The target is a DUF4332 domain-containing protein.

Target sequence: MRSLNPIQPMNASKSGSVRPLKPSNWPIAQLPGVSSQDQNLLETCGITTTRELLRRGKTSEQRQAIATELGIHLQYVNKWVAMAELASVPTVGCEYCGLLLHAGIASIAQLADLPIHRLHQQLLRVQVANLQRRDLCPSVDEVTRWIQQARTLVRG

Starting minibinder sequence: GLSDREKEAIAYDELEKLSDEELKEVAEKVVKILEKLGDPETAEAVRINYENYAENKNSSDDLVRSVLLEWLISAIAIGMVKIKRKRNQ

The predicted pose of the binder on its target:
Amino acid sequence: MRSLNPIQPMNASKSGSVRPLKPSNWPIAQLPGVSSQDQNLLETCGITTTRELLRRGKTSEQRQAIATELGIHLQYVNKWVAMAELASVPTVGCEYCGLLLHAGIASIAQLADLPIHRLHQQLLRVQVANLQRRDLCPSVDEVTRWIQQARTLVRG
Amino acid sequence: GLSDREKEAIAYDELEKLSDEELKEVAEKVVKILEKLGDPETAEAVRINYENYAENKNSSDDLVRSVLLEWLISAIAIGMVKIKRKRNQ
Repeated sequence: MRSLNPIQPMNASKSGSVRPLKPSNWPIAQLPGVSSQDQNLLETCGITTTRELLRRGKTSEQRQAIATELGIHLQYVNKWVAMAELASVPTVGCEYCGLLLHAGIASIAQLADLPIHRLHQQLLRVQVANLQRRDLCPSVDEVTRWIQQARTLVRG
Repeated sequence: GLSDREKEAIAYDELEKLSDEELKEVAEKVVKILEKLGDPETAEAVRINYENYAENKNSSDDLVRSVLLEWLISAIAIGMVKIKRKRNQ
């Protein structure tokens, strides 16, 4: 039985450090801020995982087509695709994709270009400003892993 | 009348029409208003999000801009609530 635990992606490999990094795949239901109604709408067009959403929403024209088909505003599809892309970084996952979005990061390419300590300081400010949970701020080690994996995924 | 989602969509559509220079002016005004209302932390978050947009607007599709617009809508809503509270005092 597959686990729906947010820490464990649906198709994770137990590969060693030599193998290429693969993007994580998550149920849409685990993305933060996707309502049950929105999940049902996405399911009607065959989208139940982040991989499917990313495949169907690669370009702004494609995202507009989803928005039109579902009868919803494009801004929601854009937000879900951005979260799905960020969540595909295995150490970011569904746990941190929302935090990165709140810090103004919308893509793996953007994440890959950020200096580690700059991003960590930015996240501290966001945690205080919007979540009021400084003690839940990711460590520098975690941010390092996010950026390193983002760099690998951008090149692969 | 209008639902929260409908209000957000109208606001998003109005902000999306703005040029980059007009969007910069909106972001700066939102920051200044939040600082005057005693919310420098939200003002800083708006500033960070705008700087990220400005650094990345030529390198990606519309997602970076879309994230900034969502942030501006949220920040404006926070400011409006604070203004309403001051008027009721």

All structures and binding effects described here were inferred by computation, and none was observed in an experiment.

## Design 1: E8I

The edit E8I replaced a glutamate in the binder's first helix that had formed a hydrogen bond with target Y76. The design was predicted to bind more tightly than the starting binder, and it became the parent, the sequence on which further edits were made.

The isoleucine only grazed target Q75 and Y76. Elsewhere, binder N52 gained a hydrogen bond to target Q122, while binder D13 lost its packing against target H73. With so little contact from I8 itself, the benefit may have been indirect.

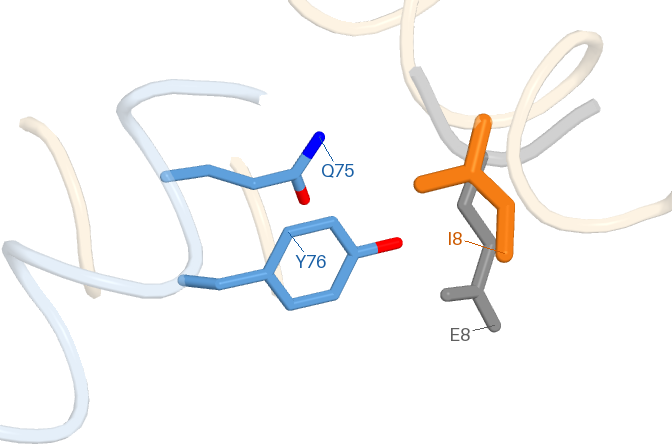
E8I is shown near target Q75 and Y76, with the old side chain in gray, the new one in orange and the target residues in blue. Dashes in these pictures mark polar contacts in a single prediction; the text follows the consensus of the predictions, so the two can differ.

## Design 2: I48L

In the binder's third helix, I48 rested against target A103, Q122 and R125, and I48L exchanged it for its isomer. The result was predicted to bind much more weakly than the parent, so I48 stayed.

Leucine kept only the contact with target Q122, and the salt bridge from binder E44 to target R125 disappeared. Isoleucine branches closer to the backbone than leucine does, and this site probably depended on that shape as well as on hydrophobicity.

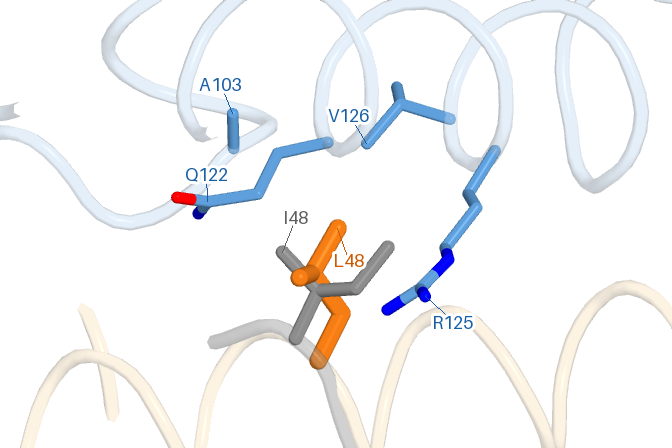
I48L is shown with target A103, Q122, R125 and V126.

## Design 3: E55Q, L63N and S66V

E55Q neutralized a third-helix glutamate that had formed a salt bridge with target R118. In the binder's fourth helix, L63N replaced a leucine lying against target R63 and N78, and S66V replaced a serine that touched target N78 and hydrogen-bonded to it. This combination was predicted to bind much more weakly, and the parent was kept.

Binder Q55 made only glancing contact with target L114 and R118. Binder N63 hydrogen-bonded to the backbone of target N78 and touched both that residue and target A82. Binder V66 met target N78 without a hydrogen bond, and binder V64 lost contact with target Q110. Losing the charge pair, the leucine's nonpolar surface or the serine's hydroxyl could each have been costly, but their effects could not be separated.

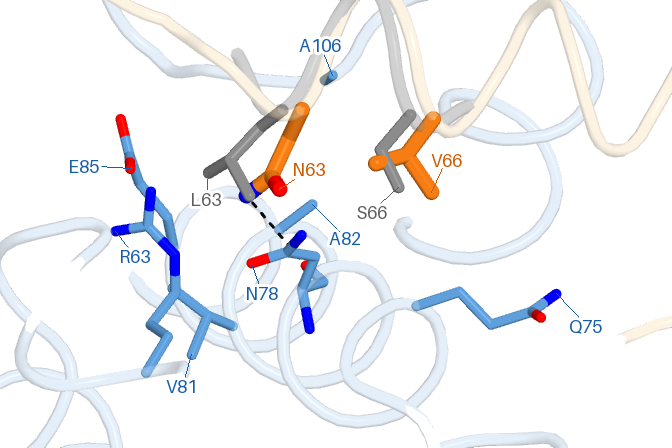
L63N and S66V are shown with nearby target residues, including R63, N78, V81 and A82.

## Design 4: V67T

Binder V67, in the fourth helix, sat against target L101, G104 and A106. V67T swapped one of its methyl groups for a hydroxyl. Predicted binding was much weaker than the parent's, and the edit was dropped.

Threonine retained contact with target G104 alone. Because valine and threonine are nearly the same size and shape, polarity was the likely cause. Burying a hydroxyl means stripping away its water, a cost that a nonpolar patch does little to repay.

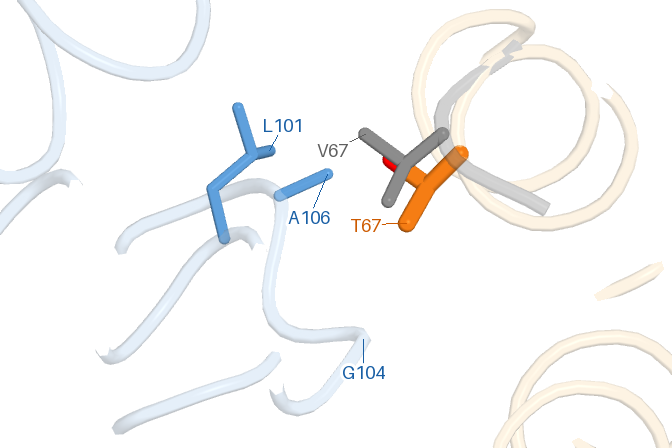
V67T is shown beside target L101, G104 and A106.

## Design 5: I48W

I48W placed a large aromatic ring in the binder's third helix, where isoleucine had contacted target A103, Q122 and R125. The design was predicted to bind more weakly than the parent and was set aside.

Tryptophan hydrogen-bonded to the backbone of target A103 and lay against target L114, R118 and Q122. Binder R5, D61 and E70 also gained polar contacts with target Y76, R63 and Q75, respectively. Along the third helix, however, binder E41 left target A129, binder E44 lost its salt bridge to target R125, and binder N49 lost its hydrogen bond to the backbone of target H102. The bulky ring seems to have made its own contacts at its neighbors' expense.

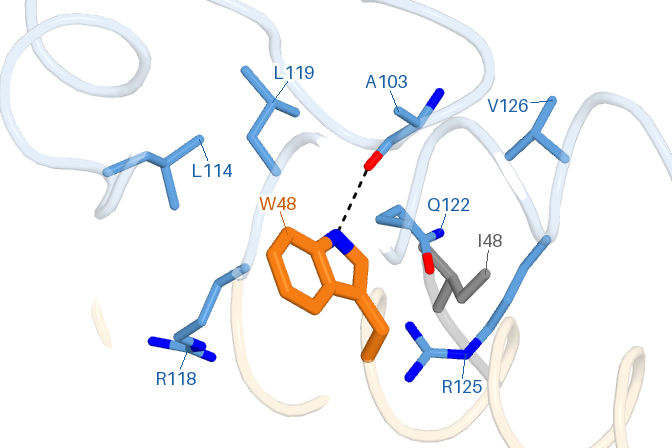
I48W is shown among target residues including A103, L114, R118, Q122 and R125.

## Design 6: Y12L

Y12L removed an aromatic ring in the binder's first helix that had leaned on target H73 and Q75. With leucine there, the binder was predicted to bind more weakly, and Y12 was retained.

Leucine touched the same target residues, although binder V64 lost contact with target Q110. The local contacts did not explain the result. A flat ring may simply have suited these polar side chains better than an aliphatic group did.

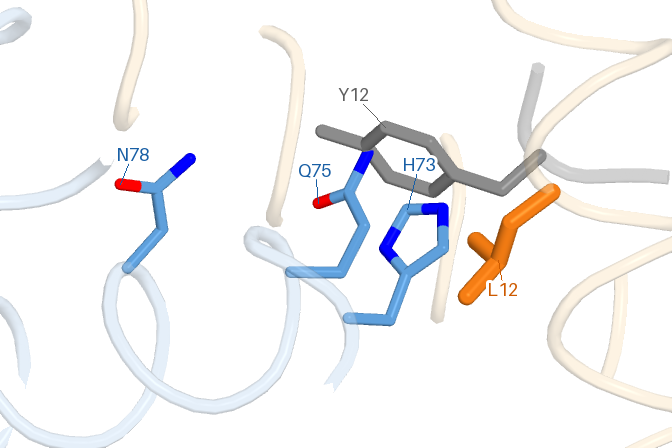
Y12L is shown with target H73, Q75 and N78.

## Design 7: I33E and E70Q

I33E added a charge in the binder's second helix, at a position without lasting target contact. E70Q removed a charge in the fourth helix, where glutamate had only brushed target K79. Together they gave a design predicted to bind more tightly, and both edits passed into the new parent.

Binder E33 made no consistent contact either, but binder Q70 settled against target Q75 and hydrogen-bonded to its backbone. An amide can donate a hydrogen bond, which a carboxylate cannot. That offered a plausible explanation, though neither edit was tested alone.

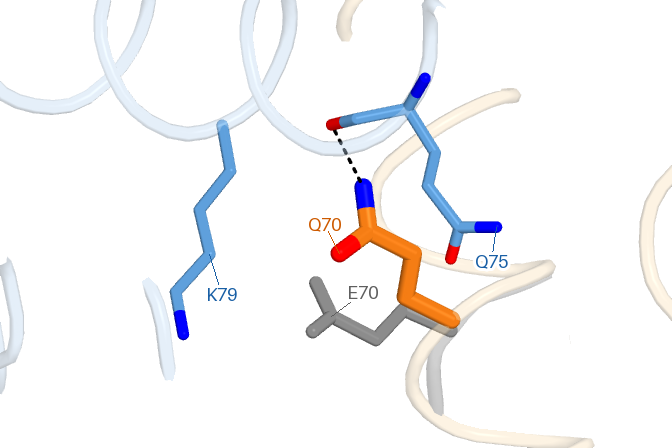
E70Q is shown near target Q75 and K79.

## Design 8: E44F, E51D and Q70M

In the binder's third helix, E44F replaced a glutamate that lay against target R125 and A129 and formed a salt bridge with the arginine. E51D shortened another that paired with the same arginine and hydrogen-bonded to target Q122. Q70M removed the fourth-helix amide bonded to the backbone of target Q75. The design was predicted to bind more weakly, leaving the parent unchanged.

Binder F44 rested on target R125, binder D51 had no lasting contact, and binder M70 touched target Q75 and K79 without a hydrogen bond. Among other rearrangements, binder E41 took up a salt bridge to target R125, while binder I48 lost contact with that arginine. The substitute charge pair may not have made up for the polar contacts removed, but no single edit could be blamed.

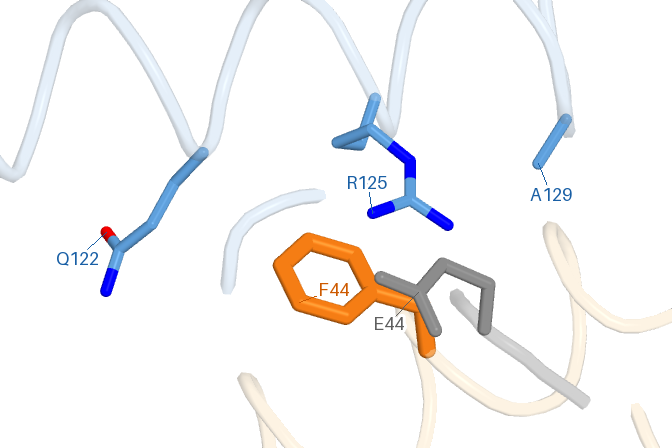
E44F is shown with target Q122, R125 and A129.

## Design 9: I48A, L63M and V64P

I48A trimmed the third-helix side chain that, in this parent, contacted target A103, Q122, R125 and V126. In the fourth helix, L63M replaced the leucine against target R63 and N78, and V64P replaced the valine against target Q110. Much weaker binding was predicted, and none of these edits was carried forward.

Binder M63 kept the leucine's partners and also reached target V81 and A82, but binder A48 and P64 made no sustained contact. Binder E44, N49 and E51 lost contacts too, although binder D61 and D62 gained some. Alanine probably left a gap, and proline, which lacks a backbone NH, may have disturbed its helix. Either could have masked a benefit from methionine.

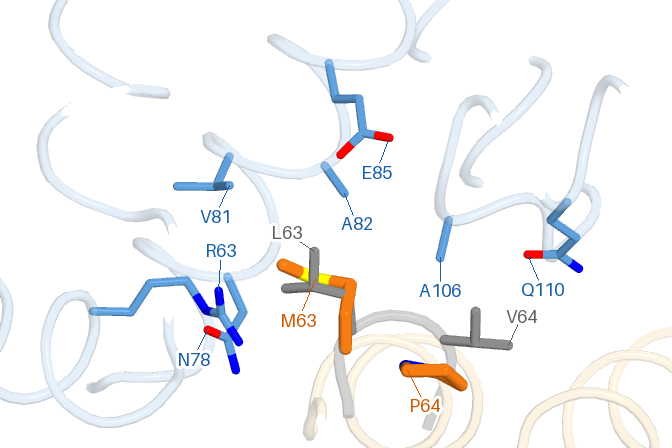
L63M and V64P are shown with target residues including R63, N78, V81, A82 and Q110.

## Design 10: E44K and E55Q

Both edits lay in the binder's third helix. E44K reversed the charge of a residue that paired with target R125 and touched target A129, while E55Q neutralized the partner of target R118. The design was predicted to bind much more weakly than the parent and was discarded.

Binder K44 only skimmed target R125 and V128, and binder Q55 had no stable partner. The whole binder shifted, with its R5 and A9 losing target contacts and its N52 and N56 gaining some. The target's arginines likely favored acidic partners, and lysine may have added repulsion, although the share of each edit remained unknown.

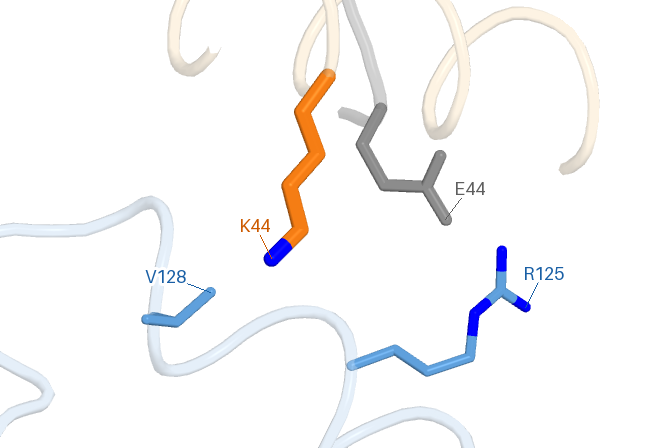
E44K is shown near target R125 and V128, with the parent superimposed on the new pose.

## Design 11: N49Q, Q70S and S74D

N49Q lengthened a third-helix residue that touched target G104 and hydrogen-bonded to the backbone at target H102 and G104. In the fourth helix, Q70S shortened the residue bonded to target Q75, and S74D added an acid where there had been no regular contact. This design was predicted to bind more tightly and became the parent.

Binder Q49 kept the bond to target H102, binder S70 only grazed target Q75 and K79, and binder D74 formed a salt bridge with that lysine. The binder also moved on the target. Its R5 and A9 lost their contacts, while its Y12, E16 and N52 gained hydrogen bonds to target Q75, H73 and the H102 backbone, respectively. The new charge pair and the new seating may both have helped, so the credit belonged to the edits as a group.

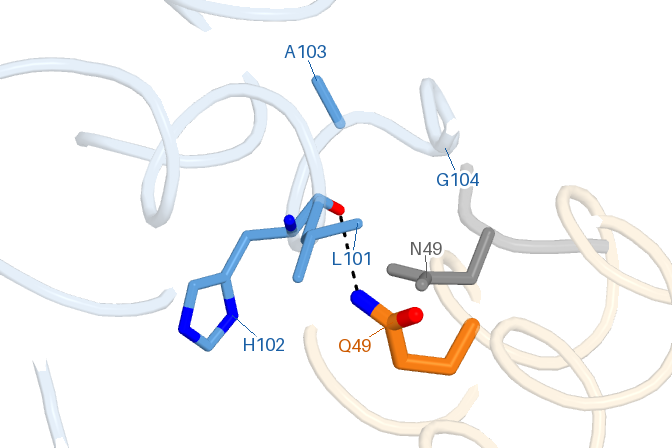
N49Q is shown alongside target L101, H102, A103 and G104.

## Design 12: E41L

E41L put a nonpolar side chain in the binder's third helix, where glutamate had rested against target Q132. Predicted binding was essentially unchanged, and the parent kept E41.

Leucine made only light contact with target V128 and A129. This position probably lay at the rim of the interface, where neither side chain contributed much.

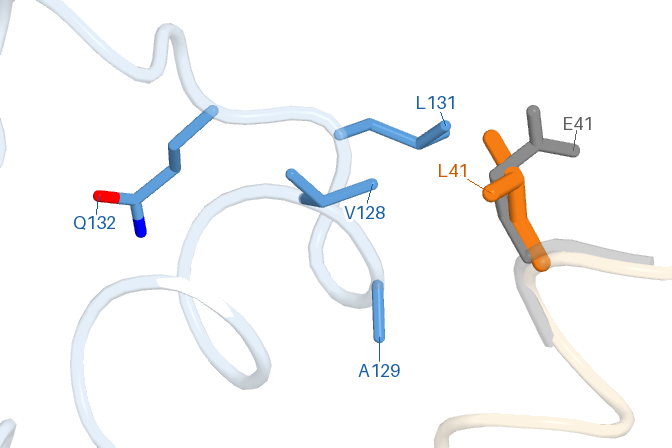
E41L is shown with target V128, A129, L131 and Q132.

## Design 13: E44Y

E44Y, made on its own, replaced the third-helix glutamate that formed a salt bridge with target R125 and touched target A129. The tyrosine design was predicted to bind more weakly, so E44 remained.

The ring lay against both target residues but could not supply the salt bridge. Binder I48 also lost contact with target V126, and binder N52 lost its hydrogen bond to target Q122. Negative charge thus appeared to matter more here than packing, consistent with the earlier designs containing E44F and E44K.

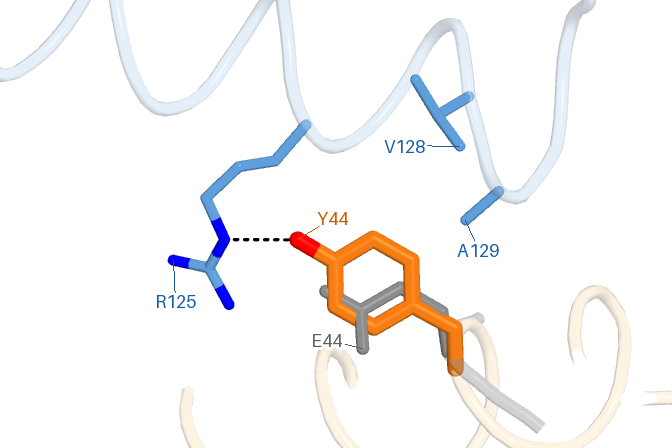
E44Y is shown beside target R125, V128 and A129.

## Design 14: W71D

Binder W71, in the fourth helix, lay across target K79, L101 and H102. W71D replaced it with a small acid. The design was predicted to bind about as tightly as the parent and was not adopted.

Aspartate formed a salt bridge with target K79, and binder V67 gained contact with target L101. These gains may have balanced the lost packing, suggesting that the large ring was dispensable.

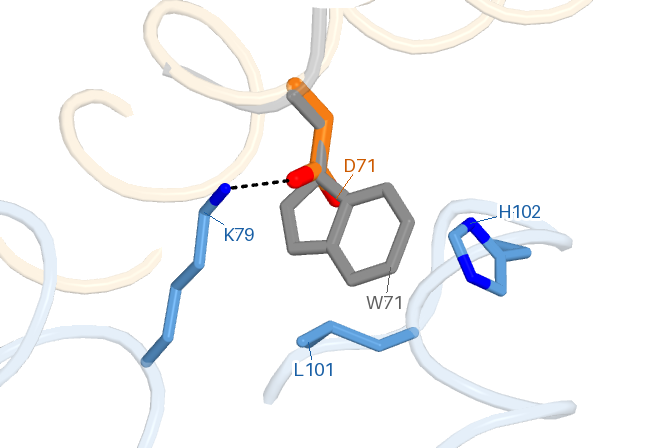
W71D is shown with target K79, L101 and H102.

## Design 15: W71M

W71M exchanged the same tryptophan, lying against target K79, L101 and H102, for a flexible nonpolar side chain. The binder was predicted to bind more tightly than the parent, and the edit was kept.

Methionine preserved the tryptophan's contacts, and binder V67 again gained contact with target L101. Since both smaller residues allowed that gain, tryptophan may have crowded the site. Methionine apparently made room while retaining the packing that aspartate gave up.

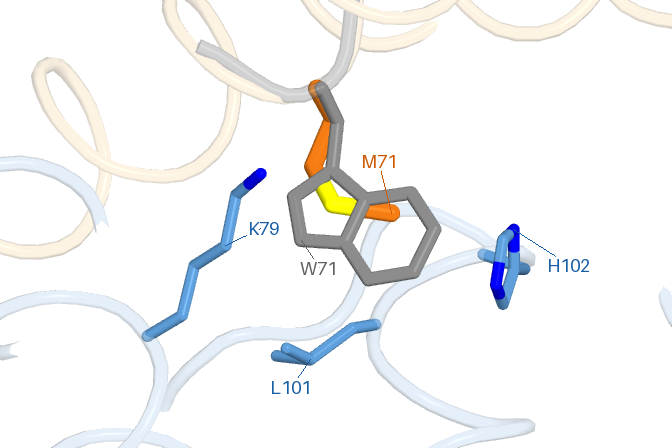
W71M is shown against target K79, L101 and H102.

## What the predictions favored

Design 15 was the best overall. It differed from the starting binder by E8I, I33E, N49Q, E70S, S74D and W71M, and it was predicted to bind much more tightly than that binder, with a confidently modelled interface.

Final sequence: GLSDREKIAIAYDELEKLSDEELKEVAEKVVKELEKLGDPETAEAVRIQYENYAENKNSSDDLVRSVLLSMLIDAIAIGMVKIKRKRNQ

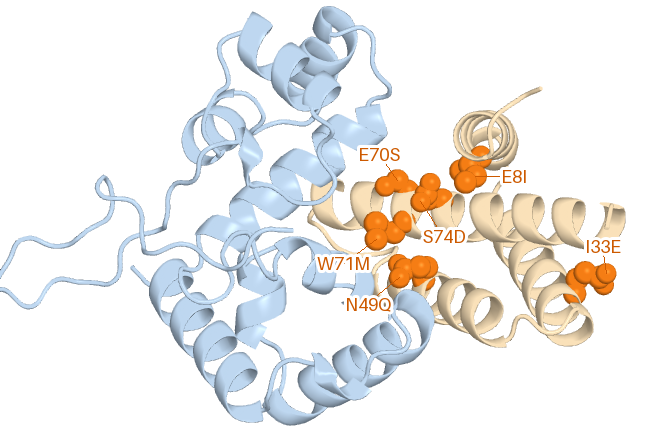
The final complex is shown with the target in pale blue, the binder in pale orange and the side chains that differ from the start as orange spheres.

The binder's third and fourth helices carried most of the interface, and the predictions favored well-fitted nonpolar side chains on both. Isoleucine suited binder position 48, against target R125 and V126. Valine suited binder position 67, against target L101 and A106, and methionine suited binder position 71, against target K79, L101 and H102. Binder L63, V64 and L68 extended this surface, though none was edited alone.

Around that packing, the predictions favored acids facing the target's arginines: binder E44 and E51 at target R125, binder E55 at target R118, and binder D62 at target R63. Of these, only E44 was tested in isolation. Amides at binder positions 49, 52 and 56 supplied hydrogen bonds to the target's H102 backbone, Q122 and Q110. In the first helix, binder Y12 lay against target Q75, and binder E16 hydrogen-bonded to target H73.

The predictions disfavored reshaping or enlarging binder I48, making binder V67 polar, trading binder Y12 for leucine, and removing the negative charge of binder E44. Designs containing E55Q or V64P also fared poorly, though always in company with other edits.